# Minibinder variants against a bacterial TfoX N-terminal domain-containing protein

Target sequence: MTAKDFQRIALSLDGVEEGSHMGAVDFRVGGRIFATLASVKQGYGNLMLTPEVQAEFLAERPDLFLPIHGGWGKMGMTYIRLAEADEDSLRGALHSAWKLRMDKNKKSGKSAGRRAGKAAKSR

Starting binder sequence: MTFVEIANAATSILRDYAKAAKTKEEYKSVLKALKKLHDEVDAQEDESDAMEDVMESLMYVFLFAESSLYEWEKAN

Here is the predicted structure of the unmutated complex.
């Protein structure tokens, strides 16, 4: 798969917005990152996973996934090798990262409720 | 660490990054400093939206520096 395929699949998910940061394309849902192309020159997509989901992916497809270095990797941030991915594996991986971000956004519920209840006030 | 302390540390590391085009060891030193800063911030276990914004920014700085090292190694 390619960076264009990664982008196409990420944008197919509900509520996803494309952005950029320091010249790299990222993908956000609820304003929070779940995936990036910041490492595309190395042949990687970046996925914001949990440690538990990362461990499952590494066990099932060690040819496809590897952890990001240091504390980010321990938090579940993961590279996917774009050259090794097929349509189904890339779609499944991106959906997992998106779902985890959606679930984390729901646990933060105050952000959604605060946004809905705090119409413009002058300061 | 306070927000100001984190911003100052990240700025210092970015200055060293701007100089690091000279050797592989200088690039690796920058990456190591960024990893250390991330680990110190993460150890505070602050789950606020503001701290999450900080952690995202540190991630981008790290990934940018890592990509730059990769390109530098291919050119040298």
């Amino acid at each position: 798969m390619t960076a264009k395929d990664f982008q196409r699949i990420a944008l197919s998910l509900d509520g996803v917005e494309e952005g950029s940061h320091m010249g790299a394309v990222d993908f956000r849902v609820g304003g929070r990152i779940f995936a990036t192309l910041a490492s595309v020159k190395q042949g990687y997509g970046n996925l914001m996973l949990t440690p538990e989901v990362q461990a499952e992916f590494l066990a099932e497809r060690p040819d496809l996934f590897l952890p990001i270095h240091g504390g980010w990797g321990k938090m579940g941030m993961t590279y996917i090798r774009l050259a090794e991915a097929d349509e189904d594996s890339l779609r499944g991986a991106l959906h997992s990262a998106w779902k985890l971000r959606m679930d984390k956004n729901k646990k933060s519920g105050k952000s959604a409720g605060r946004r809905a209840g705090k119409a413009a006030k002058s300061r | 660490m306070t927000f100001v302390e984190i911003a100052n540390a990240a700025t210092s590391i970015l200055r060293d990054y701007a100089k690091a085009a000279k050797t592989k060891e200088e690039y690796k030193s920058v990456l190591k400093a960024l990893k250390k800063l991330h680990d110190e911030v993460d150890a505070q276990e602050d789950e606020s939206d503001a701290m999450e914004d900080v952690m995202e920014s540190l991630m981008y700085v790290f990934l940018f520096a890592e990509s730059s090292l990769y390109e530098w190694e291919k050119a040298n």

Every structure here is predicted, and every binding outcome is computed from those models rather than measured.

## Round 1: D53M

Q: What does D53M, in the binder's third helix, do?

A: Predicted binding is essentially unchanged. The starting design has no reliable placement on the target, and the new methionine only grazes target R32. The start remains the parent, the design that the next mutations build on.

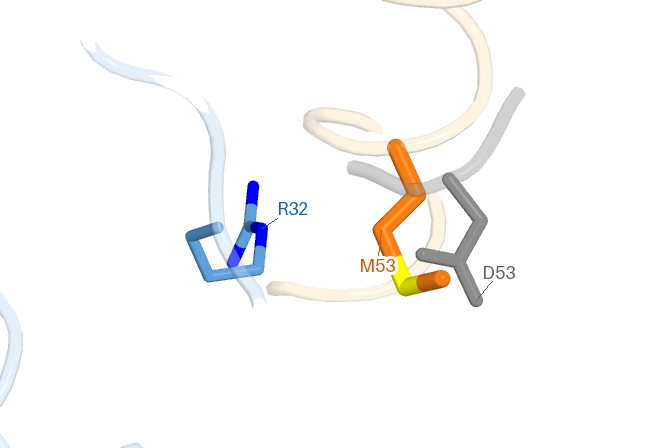
D53M near target R32, with the old side chain gray, the new one orange and target residues blue. Dashes in these pictures mark polar contacts in a single prediction; only those that persist from model to model count as bonds in the text.

## Round 2: E52Q and Y70H

Q: How do E52Q and Y70H fare together in helix 3?

A: The pair is predicted to be neutral. Removing a charge and shrinking an aromatic ring leaves the binder's placement uncertain, so the parent stays.

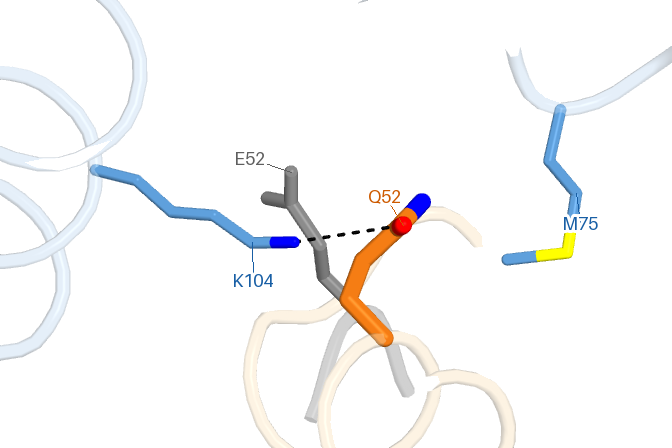
E52Q near target M75 and K104, with the old binder overlaid on the new pose.

## Round 3: D53E

Q: What if D53E lengthens this helix 3 acid by one carbon?

A: The computed effect is negligible. Neither version docks convincingly, leaving no contacts to compare.

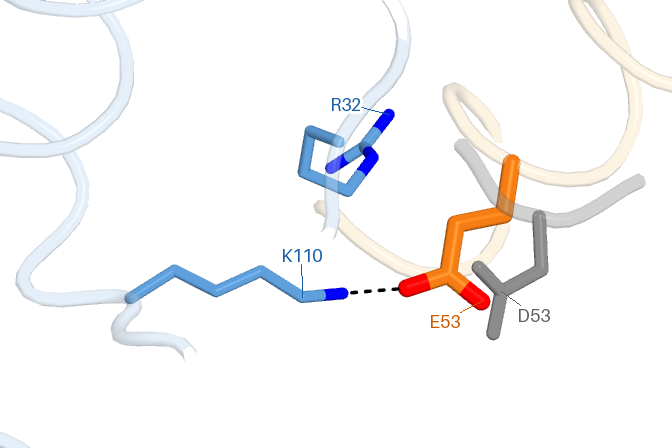
D53E with target R32 and K110.

## Round 4: E71Y

Q: What follows when E71Y puts an aromatic ring late in helix 3?

A: The predicted effect is negative, and the parent stays. Without a dependable pose for either design, contacts cannot explain why.

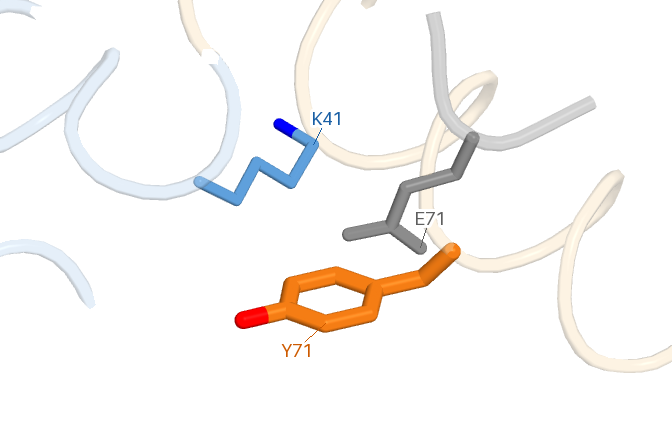
E71Y beside target K41.

## Round 5: K24E and Y60M

Q: What about K24E in helix 2 with Y60M in helix 3?

A: Predicted binding is improved, and this becomes the parent. The binder now takes a defined position, with its M60 against target H21, I33 and T36, while its E24 makes no lasting contact. Flexible methionine may fit this patch better than a bulky tyrosine, though neither mutation is tested alone.

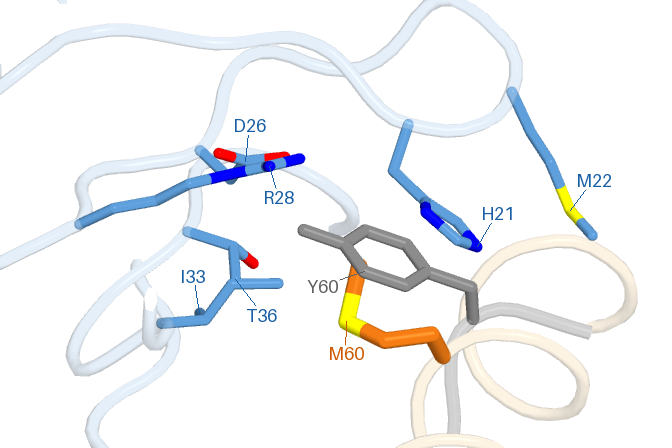
Y60M among target residues including H21, I33 and T36.

## Round 6: E52W and L63H

Q: How does helix 3 take E52W and L63H?

A: The combination is computed to be unfavorable. In the parent, E52 forms a salt bridge with target K104, and L63 rests against target A38, N46 and I68. The variant has no clear pose, perhaps through losing the charge pair, the nonpolar fit or both.

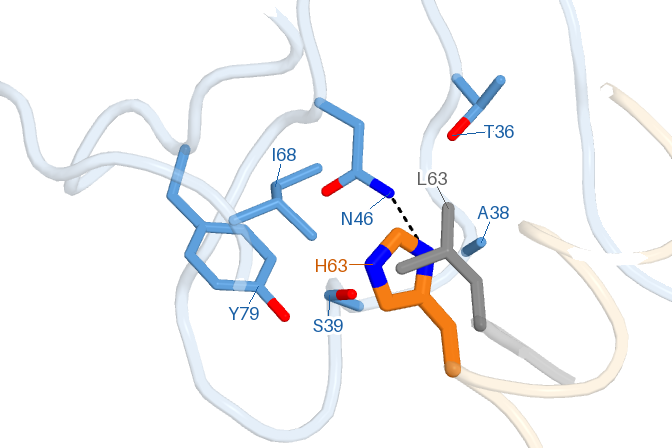
L63H with target residues including A38, N46 and I68.

## Round 7: V61F and L63M

Q: What comes of two nonpolar swaps in helix 3, V61F and L63M?

A: They are expected to reduce affinity. The parent's V61 just brushes target M22, and its L63 meets target A38, N46 and I68. Placement becomes uncertain after the swaps, suggesting that shape matters as well as hydrophobicity at one or both sites.

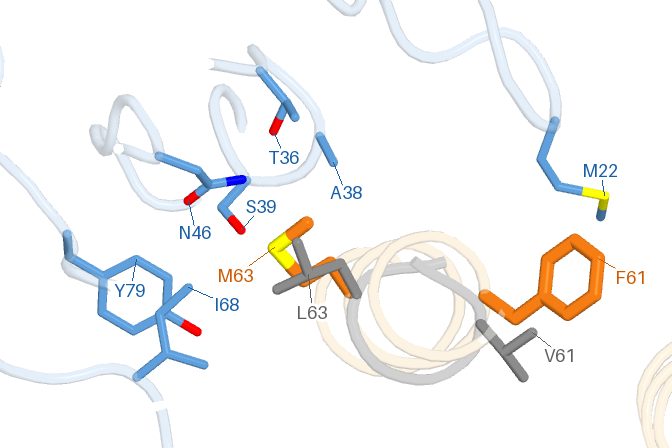
L63M and V61F with target residues including M22, A38 and I68.

## Round 8: H38Y and S67N

Q: Does pairing H38Y in helix 2 with S67N in helix 3 matter?

A: Predicted binding is about the same, so neither is kept. Binder H38 packs against target G71 and W72 and hydrogen-bonds to their backbone, whereas tyrosine lies against target W72 and M75. Binder position 67 stays peripheral. Elsewhere, binder K35 and E56 gain contacts while L63 loses target N46, so the changes may cancel.

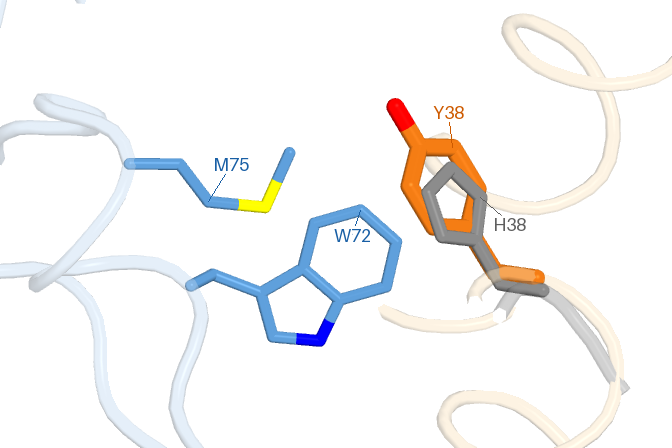
H38Y near target W72 and M75, with the old binder overlaid on the new pose.

## Round 9: L63N

Q: What does L63N do alone in helix 3?

A: It is predicted to be deleterious. Leucine's packing against target A38, N46 and I68 gives way to an unreliable pose. Asparagine is similar in size but polar, so this patch probably favors a hydrocarbon side chain.

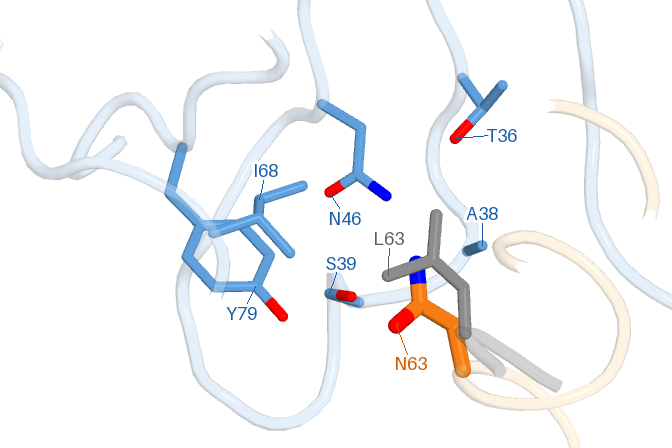
L63N with target residues including A38, N46 and I68.

## Round 10: E56G and L58Y

Q: How do the helix 3 mutations E56G and L58Y fare?

A: Predicted binding is sharply reduced. The parent's E56 forms salt bridges with target R101 and K104, and its L58 leans on target W72, but the variant cannot be placed reliably. Glycine removes the charge and can loosen a helix, while tyrosine may crowd the tryptophan. Either could be responsible.

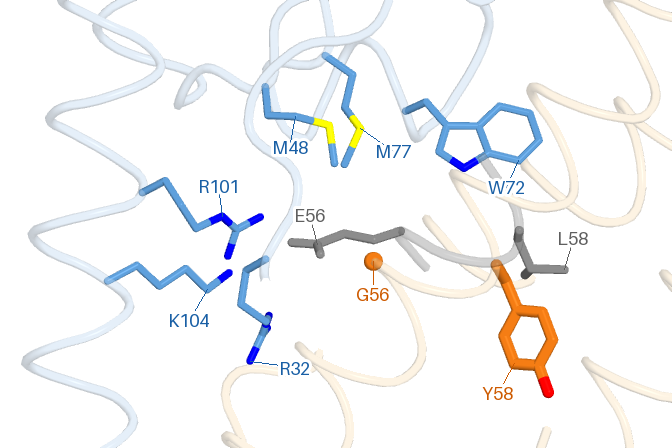
E56G and L58Y overlaid on the parent's pose, near target W72, R101 and K104.

## Round 11: L34A and E66M

Q: What happens with L34A in helix 2 and E66M in helix 3?

A: The predicted effect is strongly positive, and both carry forward. Binder position 34 skims target W72 before and after. Binder E66 touches target Q42 and hydrogen-bonds to Y79, whereas methionine packs against target H69.

Salt bridges also appear from binder D49 to target R32 and K110, and from binder E52 to target R101, while binder L63 leaves target N46. The smaller alanine might let the helices settle differently, but its contribution is not isolated.

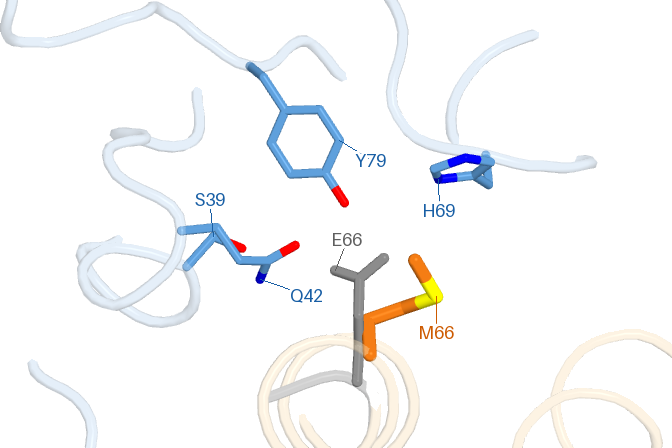
E66M with target S39, Q42, H69 and Y79.

## Round 12: V61A and E71W

Q: What results from V61A and E71W in helix 3?

A: The pair is computed to be highly unfavorable. Binder V61 now packs against target M22, which alanine hardly reaches. At binder position 71, tryptophan still meets target K41 but lacks glutamate's complementary charge. Both losses may contribute.

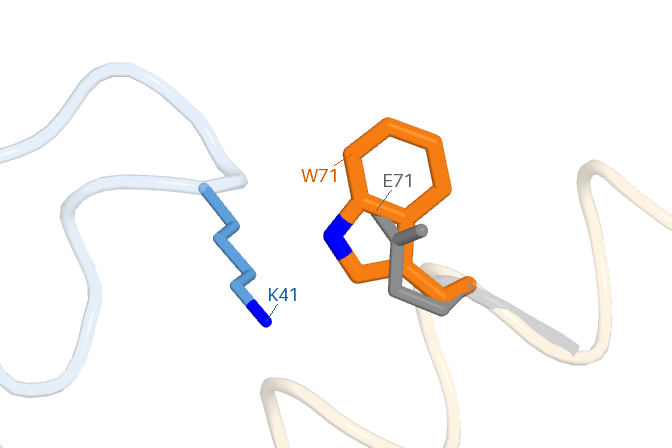
E71W beside target K41.

## Round 13: Y70Q

Q: How does Y70Q in helix 3 compare with the parent?

A: It is expected to reduce affinity greatly. The tyrosine lies against target K41 and Q42, while glutamine keeps only Q42. Binder M55 also loses target M75, and a new hydrogen bond from binder E71 to target Q42 apparently cannot compensate. The broad ring likely helps seat this end of the helix.

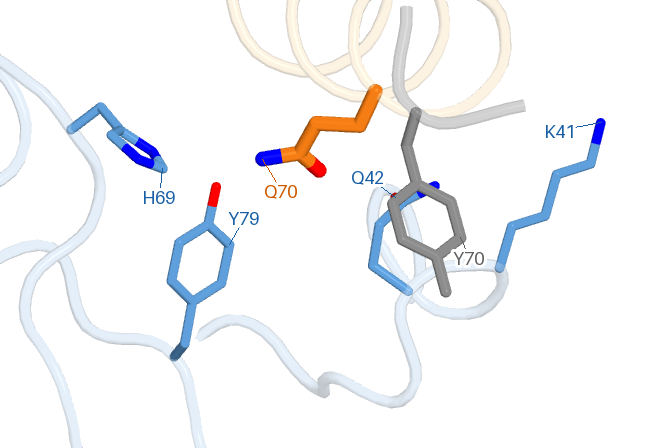
Y70Q with target K41, Q42, H69 and Y79.

## Round 14: K19W and E71Y

Q: What about K19W in helix 1 with E71Y in helix 3?

A: Predicted binding is reduced. Binder position 19 keeps touching target M22, but position 71 lets go of target K41. Binder E56 loses its salt bridge to target R28 and binder M59 leaves target I33, although binder E52 gains target K104. E71Y is also unfavorable alone in round 4, making it a plausible cause.

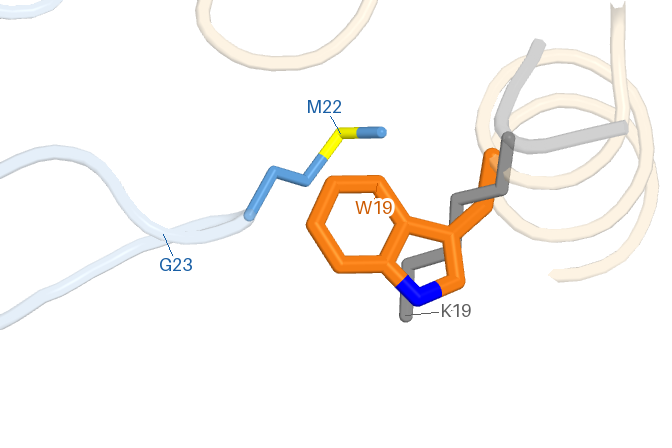
K19W near target M22 and G23.

## Round 15: H38G and F64V

Q: What do H38G in helix 2 and F64V in helix 3 do?

A: Together they are predicted to be deleterious. The histidine contacts target G71, W72 and M75, while glycine scarcely reaches W72. Binder position 64 retains target M22, and binder E52 and M59 shift as in round 14. Lost packing at position 38 is a likely factor, though the smaller valine may matter too.

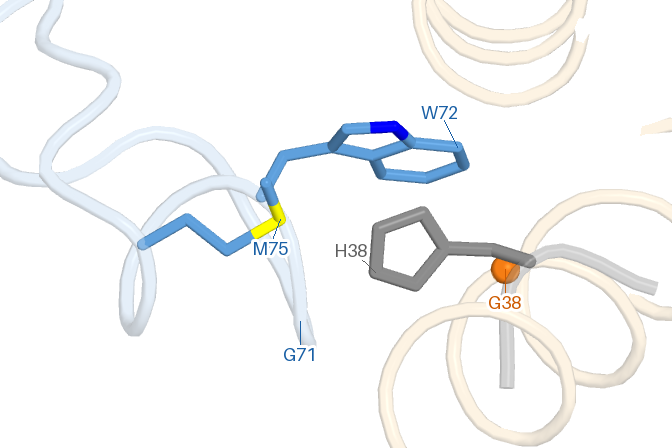
H38G with target G71, W72 and M75.

## Round 16: H38F

Q: And H38F alone, at the same helix 2 site?

A: This mutation is expected to enhance affinity, and it joins the parent. Phenylalanine meets the same target residues, G71, W72 and M75. A wholly nonpolar ring presumably suits the tryptophan and methionine better than histidine does.

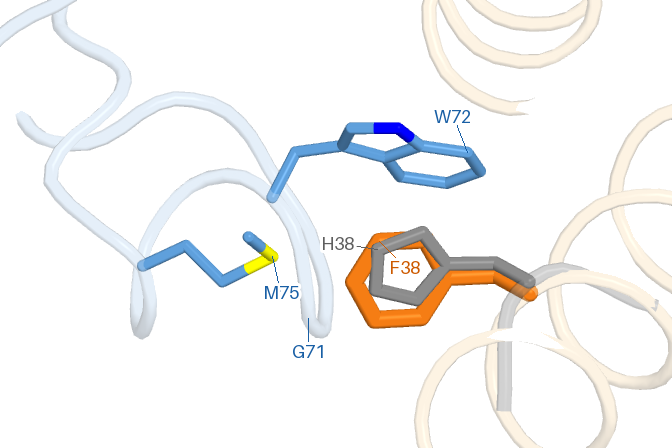
H38F with target G71, W72 and M75.

## Round 17: F38L and M66E

Q: What follows from F38L in helix 2 with M66E in helix 3?

A: The pair is computed to be favorable and is kept. Leucine preserves the packing against target G71, W72 and M75. The restored glutamate trades methionine's packing against target H69 for hydrogen bonds to Q42, H69 and Y79, while binder K35 and F62 both gain target G70. These bonds may explain the gain, but the two mutations are not separated.

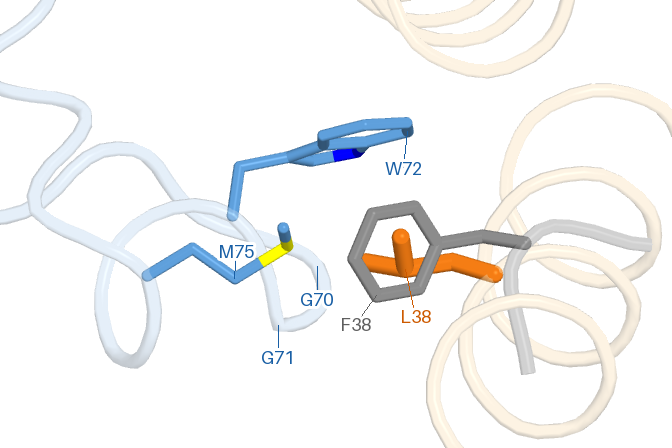
F38L with target G70, G71, W72 and M75.

## Round 18: E47D

Q: What does E47D do in a binder loop?

A: It is predicted to be neutral, and the parent stays. Neither acid contacts the target consistently, which fits that result.

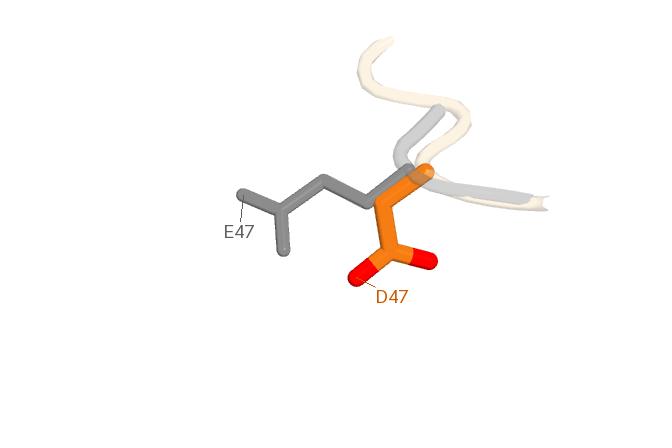
E47D, with no target residue near enough to draw.

## The best design and what this target wants

The round 17 design ranks highest, with predicted binding far above the start. It carries K24E, L34A, H38L and Y60M.

Its sequence: MTFVEIANAATSILRDYAKAAKTEEEYKSVLKAAKKLLDEVDAQEDESDAMEDVMESLMMVFLFAESSLYEWEKAN

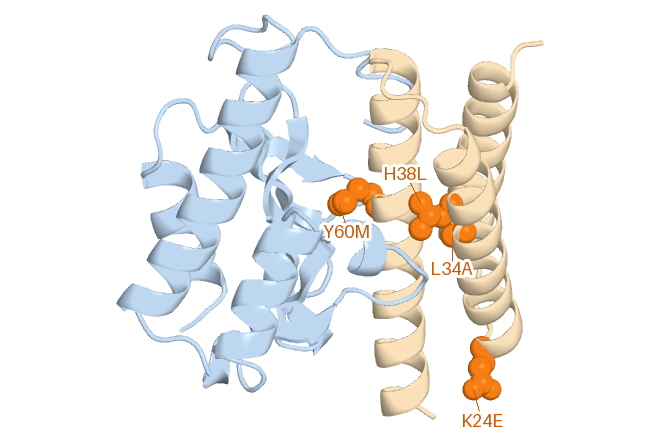
The whole complex, with the target pale blue, the binder pale orange and side chains that differ from the start as orange spheres.

The predictions favor an interface carried by binder helix 3, with a nonpolar center. Binder M60 meets target H21, I33 and T36, and binder L63 meets target A38 and I68. Binder L58, M59 and F62 gather around target W72, while binder V61 and F64 cover target M22. From helix 2, position 38 does best with leucine or phenylalanine against target W72 and M75.

Around that center, the models favor acids at binder positions 49, 52, 53 and 56, facing target R32 and nearby basic residues. Farther along, binder E66 supplies hydrogen bonds, with aromatic Y70 and acidic E71 against target K41.

The predictions argue against asparagine at binder position 63, glutamine at 70 and aromatic residues at 71. Glycine at 38 or 56 also looks costly, though that evidence comes only from paired mutations.